# Tuning a minibinder against a RapZ C-terminal domain-containing protein

The surface this binder covers is part helix and part loop. Its target, a RapZ C-terminal domain-containing protein, presents neighboring phenylalanine and tryptophan rings there, among polar side chains and positively charged lysine and arginines. The 65-residue minibinder lays two helices across this patch.

Target sequence: MAVLFQSFGFKNGIPSDADFIFDVRCLPNPFWVESLRVHTGLEEPVIDFLKDDPAVTEMVSDISAFIEKWLPRFESAQRSYMTIAIGCTGGQHRSVYICKTLGELFTSKLERVQVRHRELHE

Starting binder sequence: MSEKQRIVYEMLDDVEEIGISLWYELYEEEKKENSDKEKIKMLKFQLYILKIMNKFLMKILKILQ

Predicted structure:
Amino acid sequence: MAVLFQSFGFKNGIPSDADFIFDVRCLPNPFWVESLRVHTGLEEPVIDFLKDDPAVTEMVSDISAFIEKWLPRFESAQRSYMTIAIGCTGGQHRSVYICKTLGELFTSKLERVQVRHRELHE
Amino acid sequence: MSEKQRIVYEMLDDVEEIGISLWYELYEEEKKENSDKEKIKMLKFQLYILKIMNKFLMKILKILQ
């Protein structure tokens, strides 16, 4: 069974090929902290801002539990691939961090895990 | 979630979208060797106003909850 985690920005449209879409715009927003704007959710300043927030941790935990519950049902329906899209406004901070974190959590549990950051340049 | 709460969330999203566009404009201008100082000052002022609007809308959400 394979899972793709895709981060995106709502300002650039919702990905049409996602099986599940999670809107994380309710979480603390690094954009309004001037020193964090230039960084992405892959960089330490943004990671440090987000990883210590209880709501962010809870969101990651809830999405992870959702995937673990429903992944076997996709397998039972003879689906071999599940796409999880995580969105914030610009697709630079919150969605990127959460996708990275979910990818790390599932890499040891699944045959194939892919992480794609739609709004980032590599 | 009430209709009023939904409207405020939509306003928060719109304020951020405008802010992102202004920030890219500021970032590109500041990289120029011969940057326009008046344009930079205006963009910084606009971003400051948006930050205040964001804070206000967040307070409105707390009242509605």
């Amino acid at each position: 069974m394979a899972v793709l985690f895709q981060s995106f920005g709502f300002k650039n449209g919702i990905p049409s090929d996602a099986d599940f879409i999670f809107d994380v715009r309710c979480l603390p927003n690094p954009f309004w902290v001037e020193s964090l704007r230039v960084h992405t959710g892959l960089e330490e300043p943004v990671i440090d801002f987000l990883k210590d927030d209880p709501a962010v941790t809870e969101m990651v935990s809830d999405i992870s539990a959702f995937i673990e519950k429903w992944l076997p049902r996709f397998e039972s329906a003879q689906r071999s691939y599940m796409t999880i899209a995580i969105g914030c406004t610009g697709g630079q901070h919150r969605s990127v961090y959460i996708c990275k974190t979910l990818g790390e959590l599932f890499t040891s549990k699944l045959e194939r895990v892919q992480v794609r950051h739609r709004e980032l340049h590599e | 979630m009430s209709e009023k709460q939904r409207i405020v969330y939509e306003m928060l999203d719109d304020v951020e979208e405008i802010g992102i566009s202004l920030w890219y404009e500021l970032y590109e201008e500041e990289k120029k060797e011969n940057s326009d100082k008046e344009k930079i000052k205006m963009l910084k002022f606009q971003l400051y106003i948006l930050k205040i609007m964001n804070k206000f809308l967040m307070k409105i959400l707390k009242i509605l909850q």

All structures and binding effects here come from computation rather than measurement. Each round mutates the parent, meaning the best design so far.

## Round 1: Leu50

Leucine 50, which rests against the target's Trp32 from the binder's second helix, changes to phenylalanine. Predicted affinity falls, and the parent stays. The complex cannot be modelled reliably, so crowding by the larger ring is only a guess.

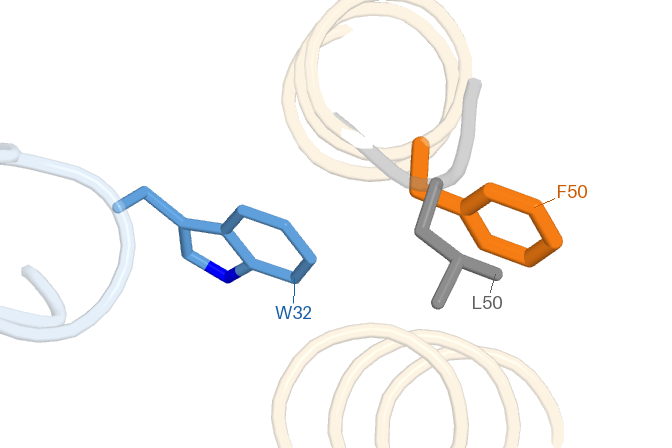
Leucine 50 to phenylalanine beside target Trp32, with the old side chain gray, the new one orange and the target blue. Each close-up shows one of several predicted models, with close polar atoms joined by dashes; the text counts only contacts that most of the models share.

## Round 2: Glu16 and Leu47

This round pairs glutamate 16 to aspartate with leucine 47 to tyrosine. Glu16 hydrogen-bonds to target Asn29 and Thr89 and forms a salt bridge with Arg94, while Leu47 only grazes Phe31, Trp32 and Arg37. The pair is computed to be unfavorable and is dropped. No trustworthy structure emerges, and neither mutation can be singled out.

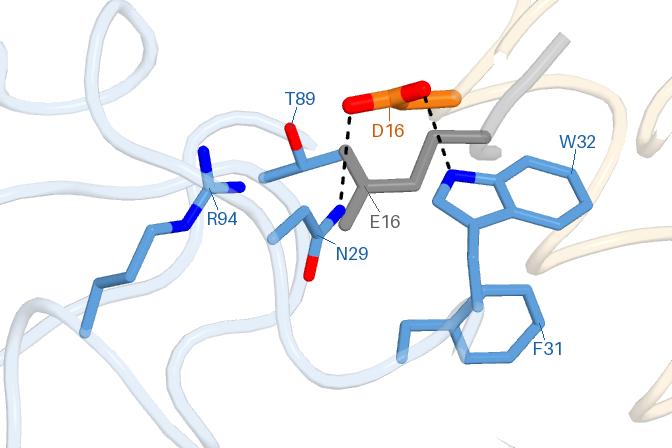
Glutamate 16 to aspartate, with target Asn29, Thr89 and Arg94.

## Round 3: Glu16

Glutamate 16 to aspartate now comes alone, shortening the side chain that reaches target Asn29, Thr89 and Arg94. It is predicted to be tolerated, with no gain, so the parent stands.

Aspartate keeps the links to Asn29 and Arg94 but hydrogen-bonds to Trp32 instead of Thr89. The binder's Asn54 loses its bond to Trp32, and its Tyr9 meets target Cys26. This result suggests that round 2 suffered from Tyr47, alone or in combination.

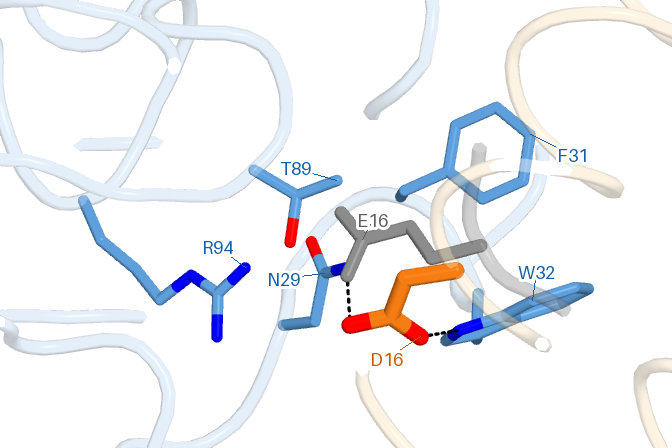
Glutamate 16 to aspartate, near target Asn29, Trp32, Thr89 and Arg94.

## Round 4: Asp13

Aspartate 13, which lies against target Arg25 in a salt bridge, becomes asparagine. Predicted affinity rises, and Asn13 joins the parent. The neutral amide still touches Arg25 without the salt bridge, and the binder's Lys51 gains a hydrogen bond to the backbone of target Trp32. A subtly better seating may outweigh the lost charge pair.

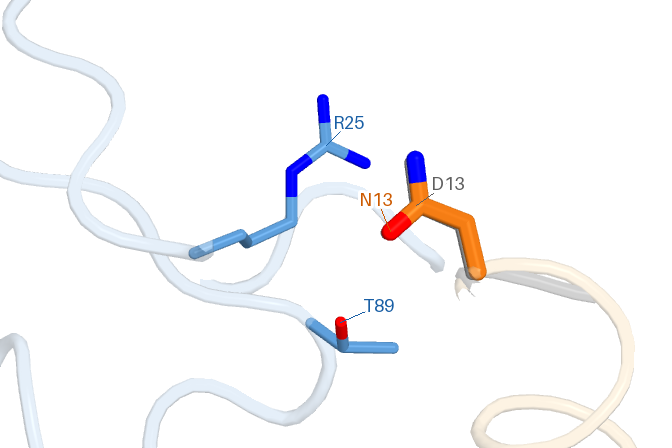
Aspartate 13 to asparagine, with target Arg25 and Thr89.

## Round 5: Ser21

Serine 21, which has no lasting contact with the target, becomes aspartate. The mutation is predicted to be advantageous and is kept. Asp21 forms a salt bridge with target Lys11, probably adding electrostatic attraction where the binder's Glu17 and Ile20 already supply packing.

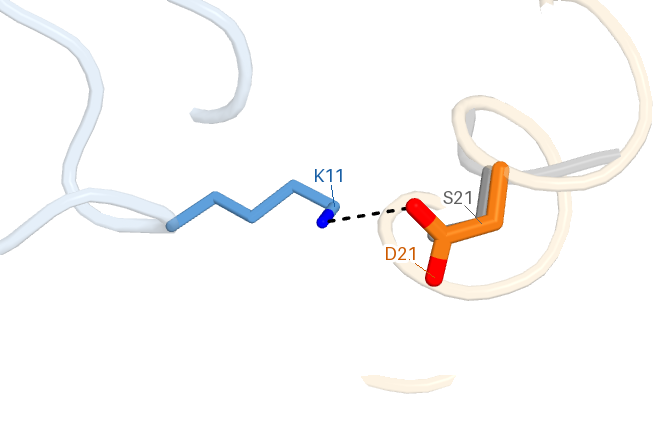
Serine 21 to aspartate, with target Lys11.

## Round 6: Tyr24 and Tyr48

Tyrosine 24 to glutamate arrives with tyrosine 48 to lysine. Tyr24 just brushes target Gln92, and Tyr48 has no consistent partner. Together they are computed to be favorable, and both carry forward. Neither new residue holds on to the target, so the contacts explain neither the gain nor which mutation supplies it.

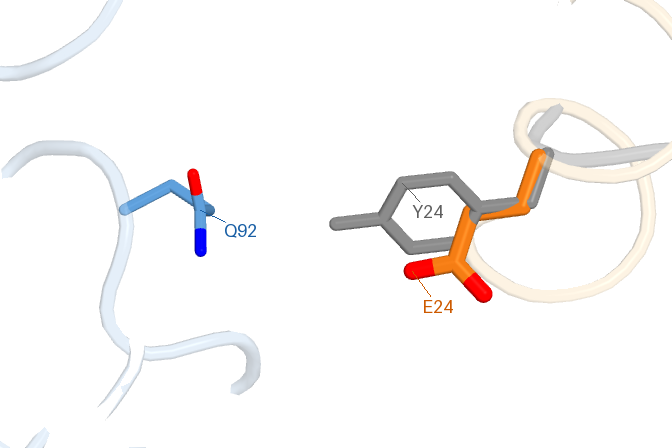
Tyrosine 24 to glutamate, with target Gln92.

## Round 7: Ile20

Isoleucine 20, nestled against target Lys11, Phe31 and Thr89, changes to glutamate. This is predicted to be damaging, and Ile20 stays.

Glu20 touches Lys11, Phe31 and Gly90. Elsewhere on the binder, Glu17 reaches Thr89 and Glu24 pairs with Lys11, but Asn54 loses its hydrogen bond to Trp32. Stripping water from a charge beside the Phe31 ring is a likely cost.

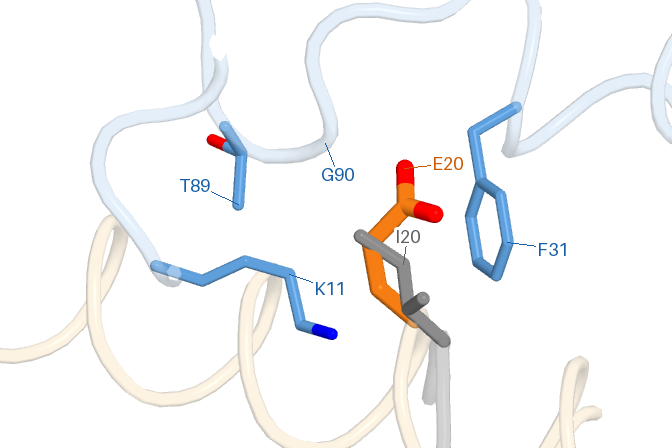
Isoleucine 20 to glutamate, with target Lys11, Phe31, Thr89 and Gly90.

## Round 8: Glu16

Glutamate 16 to aspartate returns on the updated parent, where Glu16 touches target Trp32 as well as Asn29, Thr89 and Arg94. Predicted affinity falls, so glutamate remains.

The hydrogen bonds shift as in round 3, but now the Arg94 salt bridge disappears and the binder's Val15 leaves Trp32. New contacts from Glu17 to target Thr89 and Glu24 to target Lys11 apparently cannot compensate. A mutation that is neutral in one parent can be costly in another.

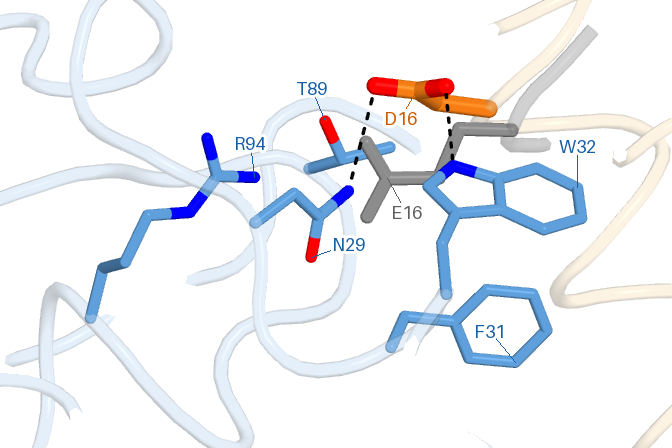
Glutamate 16 to aspartate, among target Asn29, Trp32, Thr89 and Arg94.

## Round 9: Glu16

Glutamate 16 to isoleucine puts a branched hydrocarbon where the carboxylate meets target Asn29, Thr89 and Arg94. The change is computed to be strongly unfavorable and is discarded. Ile16 still sits against Trp32 and Thr89, which points to the missing hydrogen bonds and salt bridge as the cause.

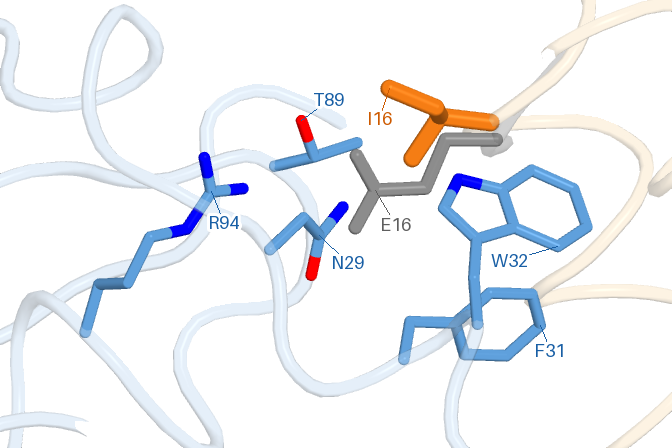
Glutamate 16 to isoleucine, with target Asn29, Trp32, Thr89 and Arg94.

## Round 10: Trp23

Tryptophan 23, which spans target Phe31, Arg37 and Val38, becomes leucine. Predicted affinity falls sharply, leaving the parent unchanged. Leucine reaches only Arg37 and seems too small to replace the broad indole ring.

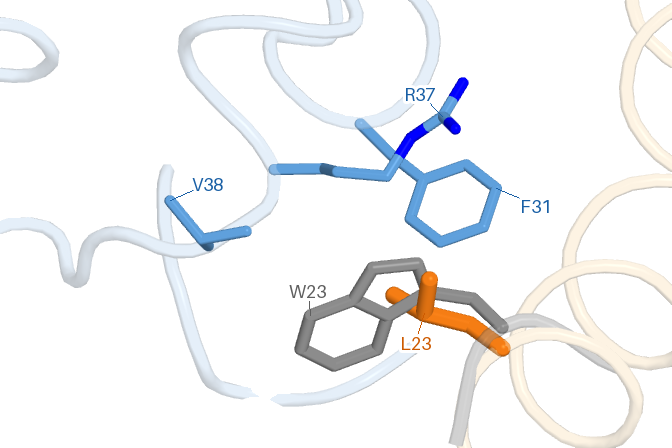
Tryptophan 23 to leucine, with target Phe31, Arg37 and Val38.

## Round 11: Glu17 and Leu47

Glutamate 17 to phenylalanine accompanies leucine 47 to glutamate. Glu17 leans on target Lys11, and Leu47 skims Phe31, Trp32 and Arg37. The combination is predicted to be highly damaging and is set aside.

Phe17 still touches Lys11, Glu47 gains a salt bridge to Arg37, and the binder's Tyr9 meets target Cys26. These contacts do not explain the loss. Removing an acid near Lys11 or adding one near the aromatic rings could be responsible.

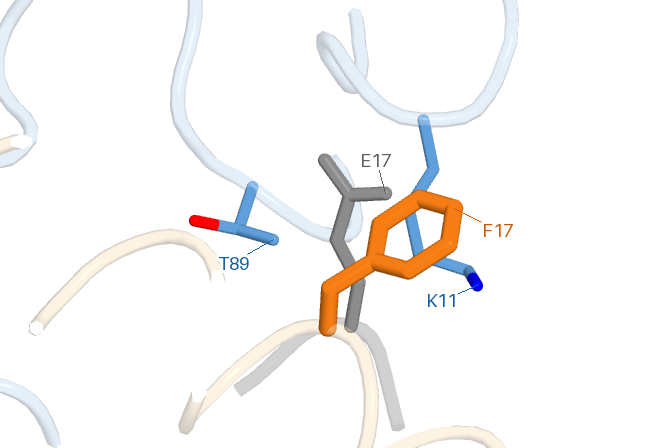
Glutamate 17 to phenylalanine, with target Lys11 and Thr89.

## Round 12: Phe45

Phenylalanine 45, with no stable target contact, changes to asparagine. Predicted affinity is essentially unchanged, and the parent is retained. Asn45 also finds no partner, consistent with a position outside the interface.

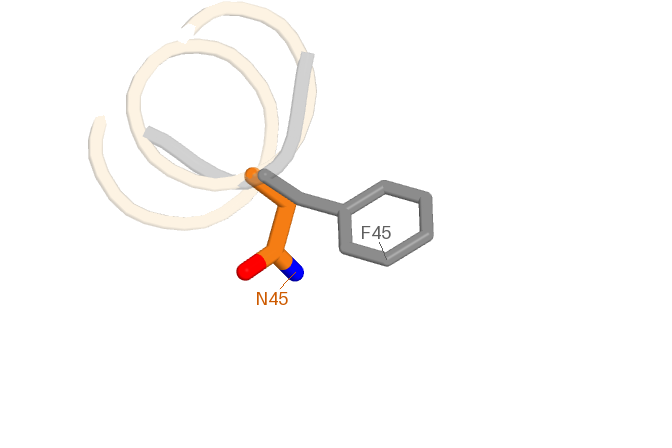
Phenylalanine 45 to asparagine, with no target residue near enough to show.

## Round 13: Asp21 and Asn54

Aspartate 21 to glutamate is combined with asparagine 54 to threonine. Asp21 pairs with target Lys11, while Asn54 touches and hydrogen-bonds to Trp32. The result is computed to be unfavorable, and neither is kept. Glu21 loses the salt bridge, and Thr54 touches Trp32 without the hydrogen bond. Either loss could matter.

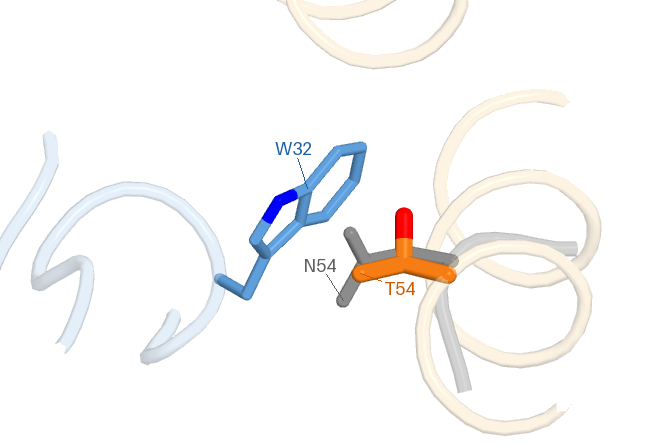
Asparagine 54 to threonine, with target Trp32.

## Round 14: Trp23

Tryptophan 23 to glutamate replaces the ring covering target Phe31, Arg37 and Val38 with an acid. Predicted affinity falls, and Trp23 stays. Glu23 loses Val38 but still touches Phe31 and forms a salt bridge with Arg37, which may be why it costs less than leucine.

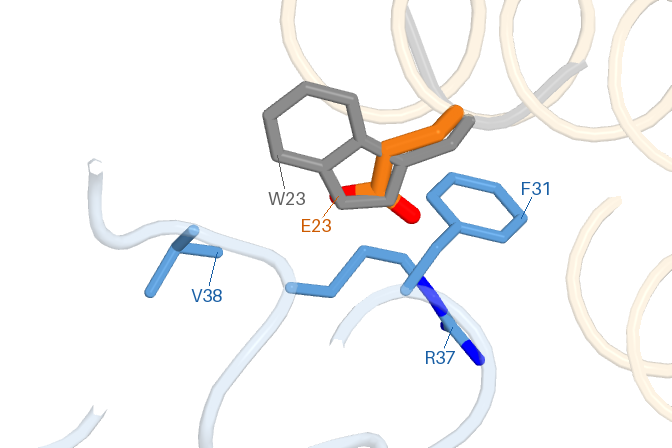
Tryptophan 23 to glutamate, with target Phe31, Arg37 and Val38.

## Round 15: Tyr9 and Tyr27

Tyrosine 9 to tryptophan comes with tyrosine 27 to glutamine. Tyr9 has no regular target contact, and Tyr27 rests on target Val38. The pair is predicted to be tolerated, without improvement, and is not adopted. Trp9 reaches target Arg25 and Cys26 while Gln27 lets go of Val38, so the effects may cancel, or both may be small.

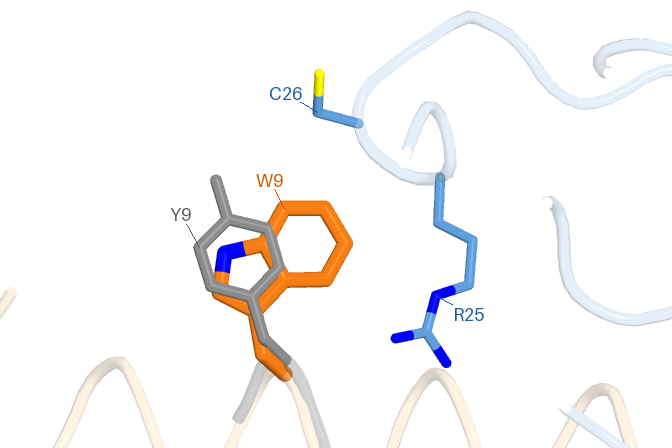
Tyrosine 9 to tryptophan, with target Arg25 and Cys26.

## Round 16: Glu16

Glutamate 16 to methionine offers target Asn29, Thr89 and Arg94 a flexible, uncharged neighbor in place of their acidic partner. Predicted affinity falls steeply, and the parent holds. Met16 fits against Asn29, Phe31, Trp32 and Thr89, but this wider packing apparently cannot replace the polar bonds.

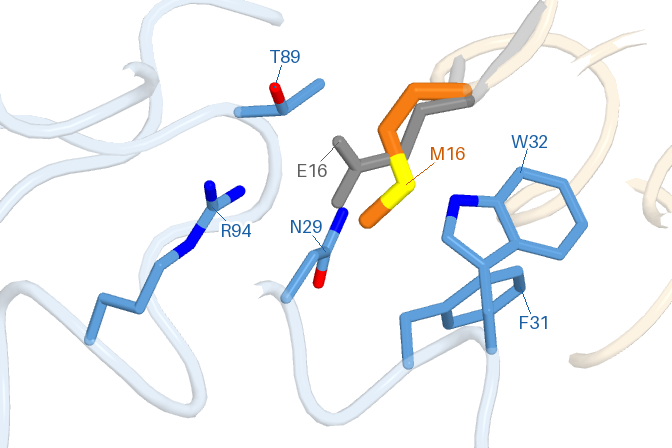
Glutamate 16 to methionine, with target Asn29, Phe31, Trp32, Thr89 and Arg94.

## Round 17: Glu16 and Tyr27

Glutamate 16 to leucine joins tyrosine 27 to isoleucine. Glu16 bonds to target Asn29, Thr89 and Arg94, and Tyr27 contacts Val38. The pair is predicted to be severely damaging and is rejected. There is no dependable model of this complex. The loss fits the other nonpolar replacements at position 16, though Ile27 may contribute.

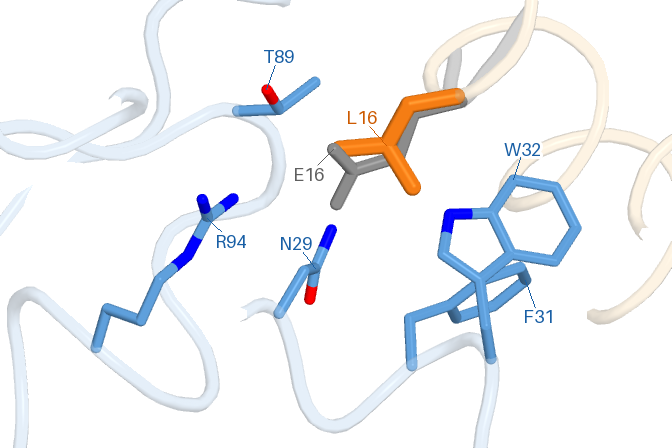
Glutamate 16 to leucine, with target Asn29, Thr89 and Arg94.

## What this target wants from a binder

The best design is the parent from round 6, carrying aspartate 13 to asparagine, serine 21 to aspartate, tyrosine 24 to glutamate and tyrosine 48 to lysine. Its predicted binding is far better than the starting design's, and its interface is modelled with confidence.

Final binder sequence: MSEKQRIVYEMLNDVEEIGIDLWEELYEEEKKENSDKEKIKMLKFQLKILKIMNKFLMKILKILQ

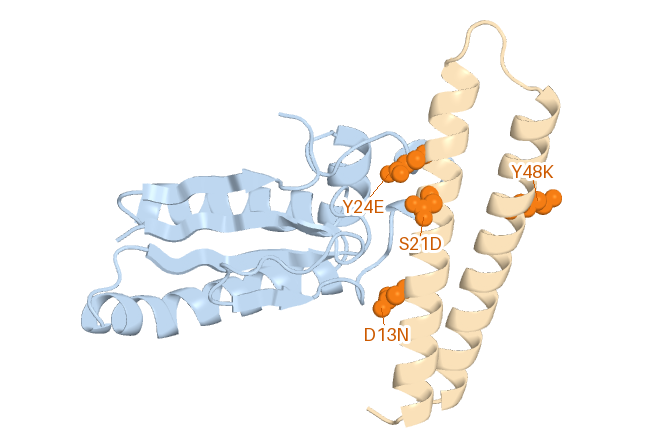
The final complex, with the target pale blue, the binder pale orange and the mutated side chains as orange spheres.

On the binder's first helix, the predictions favor glutamate at position 16 to link target Asn29, Thr89 and Arg94. They also favor hydrophobic isoleucine at 20 and a broad tryptophan ring at 23 around target Phe31. Aspartate at 21 suits target Lys11, while neutral asparagine at 13 is preferred to aspartate beside Arg25. On the second helix, Leu50, Lys51 and Asn54 surround target Trp32 with packing and hydrogen bonds.

The predictions argue against nonpolar residues at 16, smaller side chains at 23, an acid at 20 and phenylalanine at 50. Although this surface carries positive charge, an extra salt bridge is no guarantee of higher predicted affinity, especially when it comes at the expense of a well-placed hydrophobic side chain.